Student: The target is a winged helix-turn-helix domain-containing protein from Actinoallomurus, possibly just one domain of it.

Target sequence: MSTRRKSYQEVAEVIRDRIARGEWQPRSQLPSQAKMAKEFGVSGSTVSDAIADLRQRGYVWTLPHKGSYARPAEDWREESS

Starting minibinder, 66 residues: SSAEVEEISRKLEKIHRELRGVKDRKELEEKRRYYLRKLRREGASRTMIEAVDFFFEILIEDAEEQ

Here is the predicted structure of the unmutated complex.
Amino acid sequence: MSTRRKSYQEVAEVIRDRIARGEWQPRSQLPSQAKMAKEFGVSGSTVSDAIADLRQRGYVWTLPHKGSYARPAEDWREESS
Amino acid sequence: SSAEVEEISRKLEKIHRELRGVKDRKELEEKRRYYLRKLRREGASRTMIEAVDFFFEILIEDAEEQ
């Protein structure tokens, strides 16, 4: 089995799925980017790119010196077929 | 990324700098009202207003948890 590192897109999809199934309540704080990098076994920049992707898709807000927060479902911009 | 997401990020950073580390709950509530009124006068988008409002909500919540 390959042990390749996750891309930022893969990390973003895992975080999105956790938000979508309610692992974090709307408006609650996500783990720090450093903690997520450790959990995913990826670089800090990979997590940063994943969070940036999620910001643009309406899943998180990142607040100065406070970290990232889950946004409520009405804000999400899911891709449709 | 959308230009609006980047604009909101810049606005939040600007407001953060202007607050200069204020921690007092009543002062934060006063600033919340000031910035929201200013944004509405400027015709800011609903998304921008919601983001700034949420930022103040978190700042005030953290002040209350001391």
């Amino acid at each position: 089995m390959s042990t390749r590192r996750k891309s930022y897109q893969e990390v973003a999809e895992v975080i999105r799925d956790r938000i979508a199934r309610g692992e974090w309540q709307p408006r609650s704080q996500l783990p720090s980017q450093a903690k997520m990098a450790k959990e995913f076994g990826v670089s800090g920049s990979t997590v940063s790119d994943a969070i940036a992707d999620l910001r643009q898709r309406g899943y998180v807000w990142t607040l100065p010196h406070k970290g990232s927060y889950a946004r409520p479902a009405e804000d999400w911009r899911e891709e449709s077929s | 990324s959308s230009a609006e997401v980047e604009e909101i990020s810049r606005k939040l950073e600007k407001i953060h700098r202007e607050l200069r580390g204020v921690k007092d709950r009543k002062e934060l509530e006063e600033k919340r009202r000031y910035y929201l009124r200013k944004l509405r006068r400027e015709g800011a988008s609903r998304t921008m207003i919601e983001a700034v409002d949420f930022f103040f909500e978190i700042l005030i919540e953290d002040a209350e948890e001391q």

Where does the binder sit?

Tutor: Its first and third helices cover the target's strand residues Trp61, Leu63 and Tyr69 and the loop at Pro64 and His65, with charged side chains around the edge. Every structure and binding effect here is a computed prediction, not a measurement.

Student: What does Leu12Val/His16Ser do to the binder? Both original residues rest on target Pro64, and His16 also packs against and hydrogen-bonds to target His65.

Tutor: Predicted affinity is far lower than for the starting design. The binder cannot be placed reliably, perhaps because the shorter side chains no longer reach the loop.

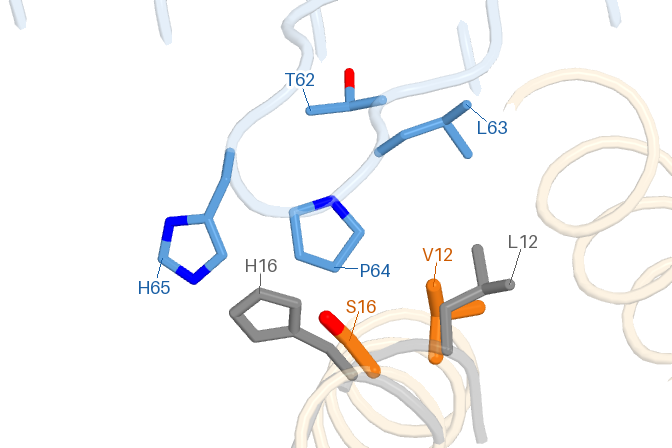
Binder mutations Leu12Val/His16Ser by target Pro64 and His65, with old side chains gray, new ones orange and target residues blue. In every panel, a dashed line is a polar contact in that particular model; a bond that most other predictions lack is treated as absent in the text.

Student: What about Ser1Asn/Thr47Tyr/Ile58Tyr? Ser1 grazes target Gln56, Thr47 has no steady partner, and Ile58 lies against target Leu63, Lys66 and Tyr69.

Tutor: This is expected to hurt badly, and no dependable pose emerges. Tyrosine may be too bulky at binder position 58, though the other mutations could contribute.

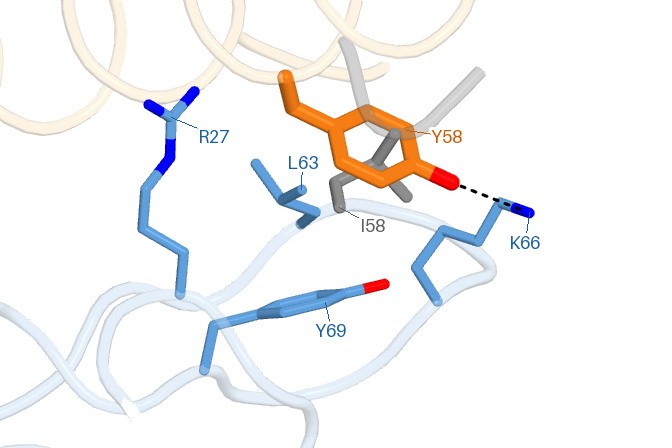
Ile58Tyr among target Arg27, Leu63, Lys66 and Tyr69.

Student: And Ser1Glu/Ala51Pro/Phe55Leu? Besides Ser1, this changes Ala51, on target Trp61, and Phe55, on target Leu63 and Pro64.

Tutor: Predicted affinity is lower. Glu1 has no steady contact, Pro51 still meets Trp61, and Leu55 only brushes its partners. Binder His16 also loses its hydrogen bond. Thinner packing or proline straining the helix could be responsible.

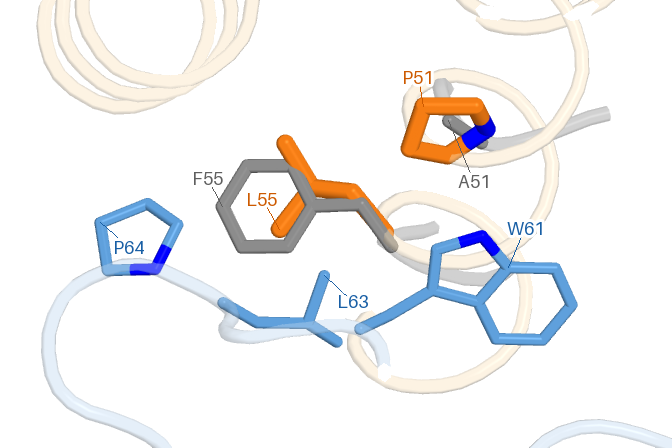
Ala51Pro/Phe55Leu beside target Trp61, Leu63 and Pro64.

Student: How does Ser1Tyr/Glu13Val fare? Ser1 skims target Gln56, while Glu13 leans on target Pro64.

Tutor: It has much lower predicted affinity. Tyr1 meets target Arg77 and binder Glu50 gains a salt bridge to target Arg71, but Val13 scarcely reaches Pro64 and the binder's His16 hydrogen bond disappears. The looser hold on the loop seems to outweigh the gains.

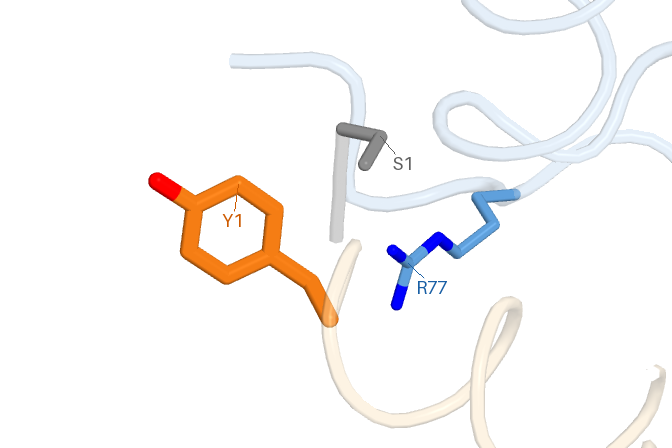
Ser1Tyr near target Arg77, with the old binder laid onto the new pose.

Student: What happens with Glu13Leu/Ala51Phe, whose original residues touch target Pro64 and Trp61, respectively?

Tutor: Predicted affinity falls steeply, leaving the binder's placement uncertain. Phenylalanine may not fit where alanine sits against Trp61, but its effect is not isolated.

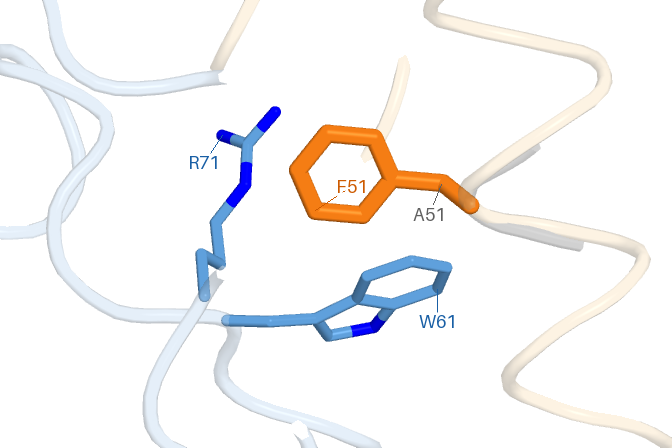
Ala51Phe beside target Trp61 and Arg71.

Student: Ser1Thr/Leu12Trp changes the light contact with target Gln56 and the packing against target Pro64. What follows?

Tutor: The pair is expected to hurt greatly. There is no trustworthy pose to inspect, but the large indole might crowd the target's loop.

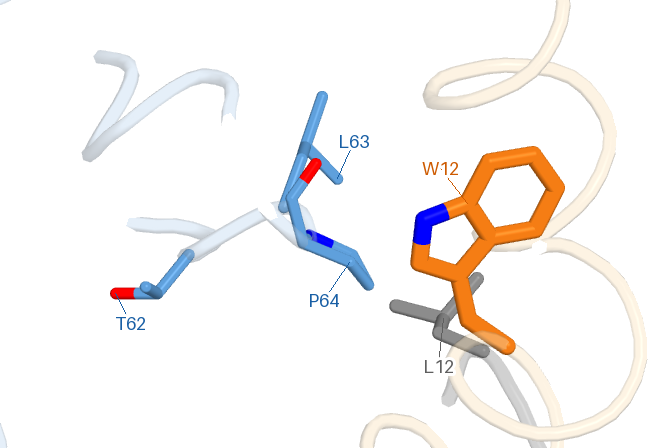
Leu12Trp, laid onto the earlier pose, near target Thr62, Leu63 and Pro64.

Student: What about Glu13Trp/Phe54Leu/Asp62Ala? Glu13 touches target Pro64, Phe54 spans target Arg27, Trp61, Leu63 and Tyr69, and Asp62 forms a salt bridge with target Lys66.

Tutor: Predicted affinity is far lower, with no clear binding arrangement. Leucine lacks the broad aromatic face and alanine cannot pair with lysine, so either loss could matter.

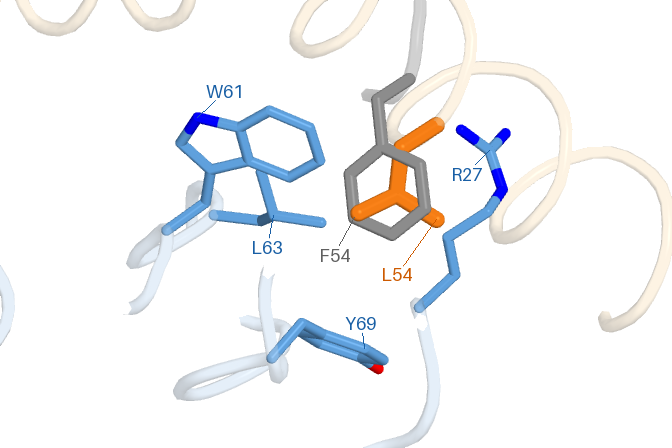
Phe54Leu among target Arg27, Trp61, Leu63 and Tyr69.

Student: And Glu57Trp/Ile58Met/Asp62Gln? The two acids pair with target Arg27 and Lys66, while Ile58 covers target Leu63, Lys66 and Tyr69.

Tutor: This is expected to hurt severely. The new contacts are uncertain, but removing both acids plausibly leaves those positive target residues without partners.

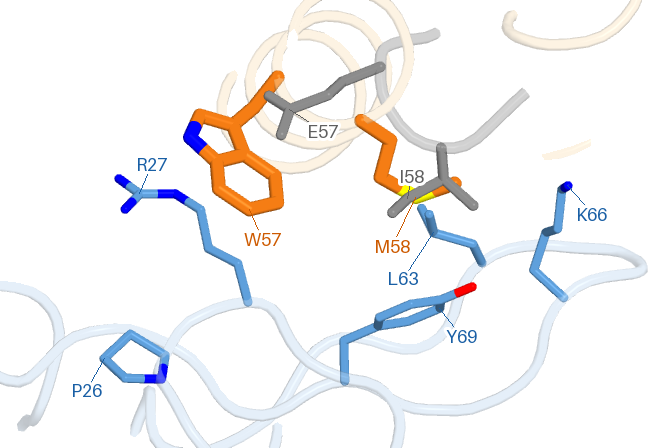
Glu57Trp/Ile58Met near target Arg27, Leu63, Lys66 and Tyr69.

Student: How about Leu12Phe/Glu13Trp/Leu59Arg? Leu12 and Glu13 sit against target Pro64, and Leu59 just reaches target Lys66.

Tutor: Predicted affinity drops sharply, and the pose is unresolved. Two large rings might crowd Pro64, and arginine might repel Lys66.

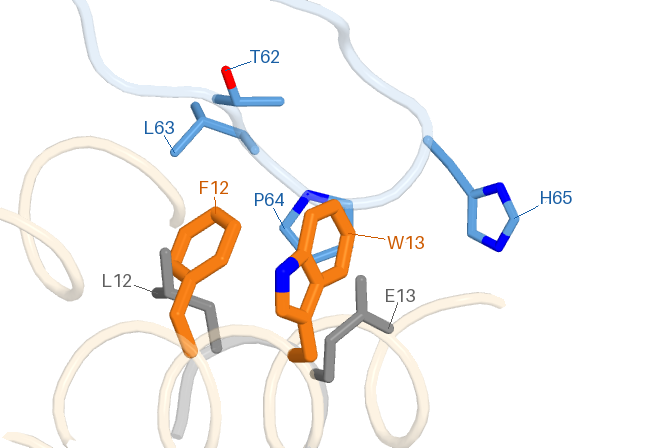
Leu12Phe/Glu13Trp, laid onto the earlier pose, by target Pro64 and His65.

Student: What does Glu13Val/Ile58Met do? Glu13 meets target Pro64, and Ile58 the target's Leu63, Lys66 and Tyr69 patch.

Tutor: It is expected to hurt a great deal, and yields no reliable pose. Valine may cover Pro64 poorly, as in the earlier Glu13Val design, while flexible methionine may fit the patch less well.

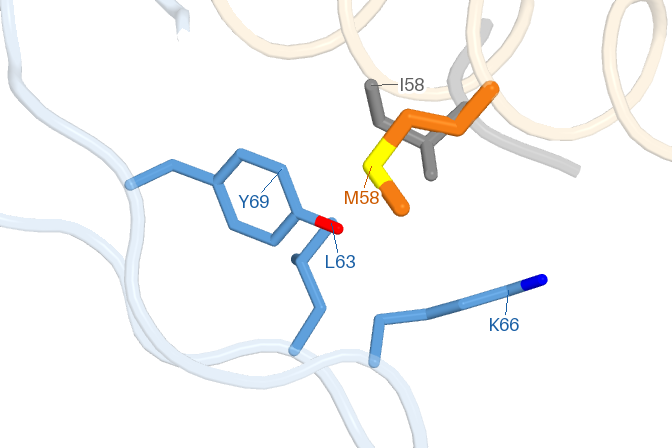
Ile58Met against target Leu63, Lys66 and Tyr69.

Student: And Glu13Val/Ile58Leu/Asp62Ser, which alters those same contacts plus the salt bridge to target Lys66?

Tutor: Predicted affinity is much lower, and placement is doubtful. Losing the charge pair may contribute, but with Glu13Val also present, leucine cannot be judged alone.

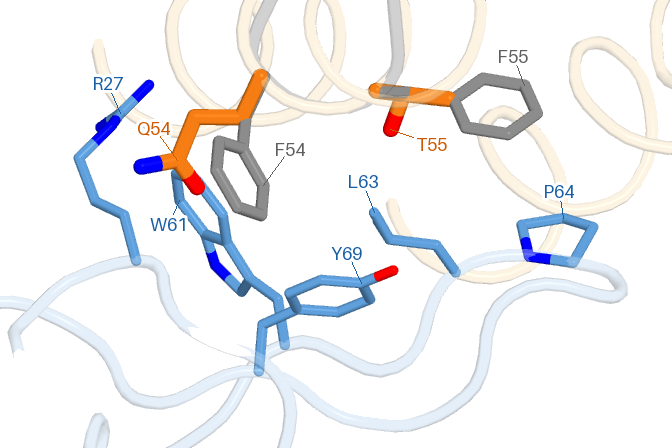
Ile58Leu/Asp62Ser by target Leu63, Lys66 and Tyr69.

Student: What about Thr47Asp/Glu50Gln? Thr47 has no steady contact, and Glu50 lies near the target's similarly charged Asp75.

Tutor: This is expected to help, and the design becomes the running best. Asp47 forms a salt bridge with target Arg71, and Gln50 lightly touches target Trp61, Arg71 and Asp75, although binder Ala51 eases off Trp61. Moving negative charge away from an acid and toward an arginine is the likely benefit, though neither mutation is tested alone.

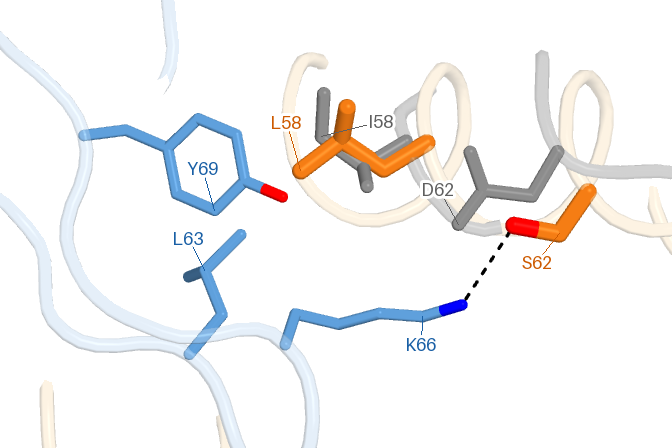
Thr47Asp/Glu50Gln near target Trp61, Arg71 and Asp75.

Student: With those carried forward, what does His16Arg/Gln50Met/Ala51Asp do? His16 holds target Pro64 and His65, Gln50 has those light contacts, and Ala51 grazes target Trp61 and Leu63.

Tutor: Predicted affinity is far below the running best. Arg16 keeps the packing without the hydrogen bond, Met50 only brushes target Arg71, and Asp51 skims target Trp61, Leu63 and Arg71. Binder Asp47 loses its salt bridge. The lost polar contacts and a charge beside hydrophobic residues could all be costly.

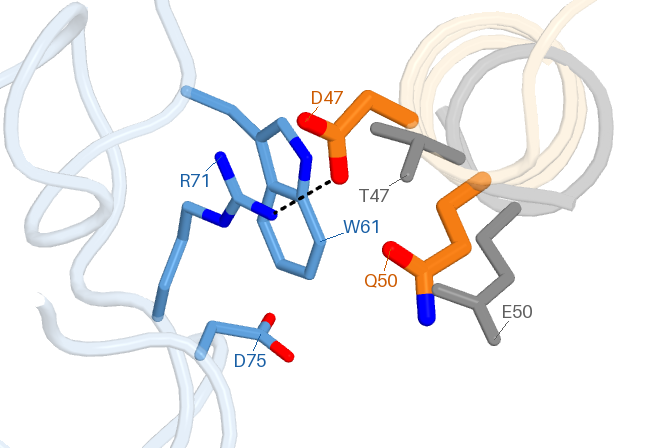
His16Arg beside target Pro64 and His65.

Student: And Glu13Pro/Phe54Tyr/Ile58Glu? Glu13 rests on target Pro64, while Phe54 and Ile58 share target Leu63 and Tyr69, among other partners.

Tutor: These are expected to hurt heavily, with no credible pose. Proline may disrupt the first helix, and the added hydroxyl and charge may suit the hydrophobic patch poorly.

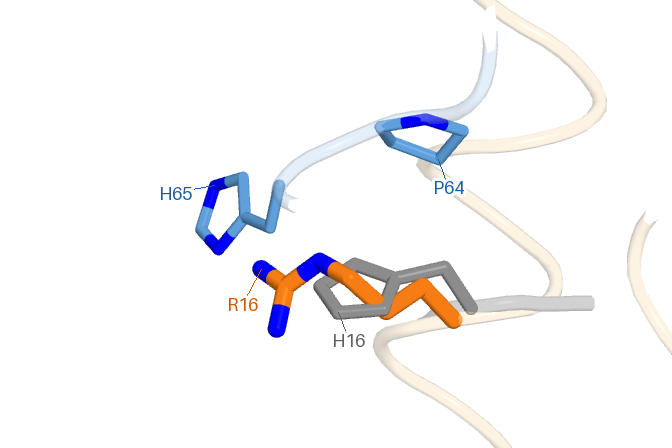
Phe54Tyr/Ile58Glu, laid onto the earlier pose, near target Trp61, Leu63 and Tyr69.

Student: How does Ser9Gln/Ile58Val/Glu61Arg fare? Ser9 grazes target Arg55, Ile58 covers target Leu63, Lys66 and Tyr69, and binder Glu61 has no steady partner.

Tutor: Predicted affinity is higher, making this the running best. Gln9 lies against Arg55 and hydrogen-bonds to the backbone of target Thr62. Val58 keeps isoleucine's partners, and Arg61 brushes target Arg27 and Tyr69. Hydrogen bonds also appear between the binder's Ser2 backbone and target Gln56, and between binder Gln50 and target Asp75. Glutamine's longer reach is a plausible reason, but the three mutations cannot be separated.

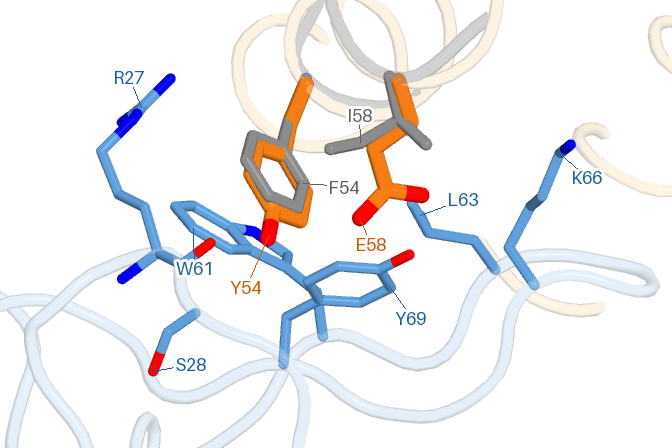
Ile58Val/Glu61Arg by target Arg27, Leu63, Lys66 and Tyr69.

Student: From there, what about Glu13Thr/Phe54Met/Val58Leu? Glu13 touches target Pro64, Phe54 spans target Arg27, Trp61, Leu63 and Tyr69, and Val58 meets target Leu63, Lys66 and Tyr69.

Tutor: Predicted affinity is far lower. Thr13 hardly reaches Pro64, Met54 keeps only Arg27 and Trp61, and Leu58 loses Lys66. Binder Ala51 regains its packing against Trp61, but the hydrogen bonds from binder Ser2 and His16 vanish. Poorer coverage of both strand and loop residues probably explains it.

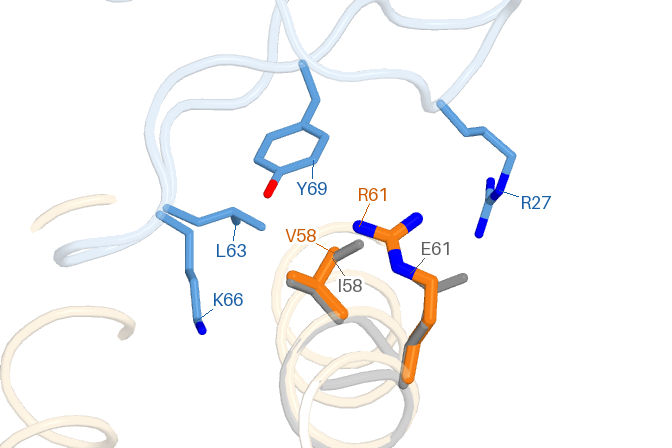
Phe54Met/Val58Leu among target Arg27, Trp61, Leu63 and Tyr69.

Student: Which design is best overall?

Tutor: The one carrying Ser9Gln/Thr47Asp/Glu50Gln/Ile58Val/Glu61Arg. Its predicted affinity is far higher than the starting design's, and its interface is modelled with confidence.

Final sequence: SSAEVEEIQRKLEKIHRELRGVKDRKELEEKRRYYLRKLRREGASRDMIQAVDFFFEVLIRDAEEQ

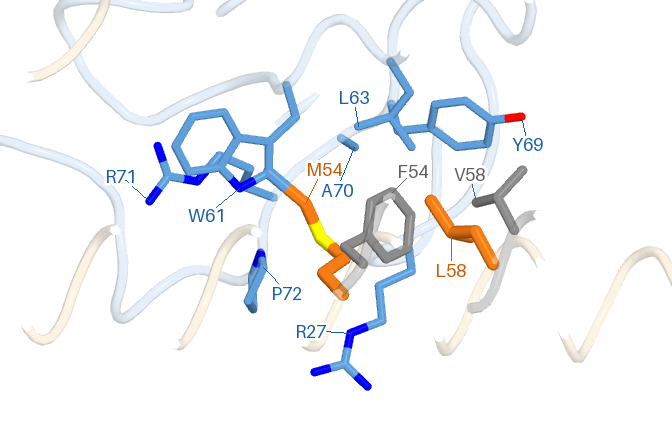

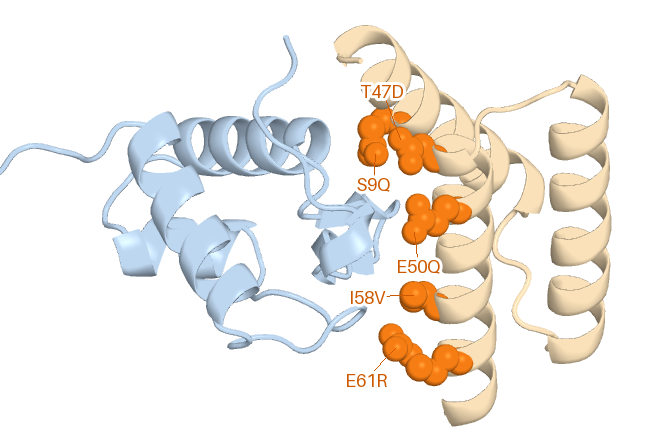

The whole final complex, with the target pale blue, the binder pale orange and the mutated side chains as orange spheres.

Student: What does this target want from a binder?

Tutor: The predictions favor a hydrophobic center: binder Phe54 and Phe55 over the target's Trp61, Leu63, Pro64 and Tyr69, with a compact, beta-branched valine or isoleucine at 58. They also favor keeping binder Leu12, Glu13 and His16 around target Pro64, with histidine hydrogen-bonding to target His65.

At the edge, they favor binder acids facing target bases: Glu57 with Arg27, Asp62 with Lys66, and Asp47 with Arg71 and, in the final model, Arg77. Neutral glutamines suit binder position 50, beside target Asp75, and position 9, within reach of the target's Thr62 backbone.

They disfavor designs that crowd or shrink the loop contacts, put proline in the helices, add charge to the hydrophobic center or remove salt bridges. Because every design changes several residues together, each single-position preference remains an inference.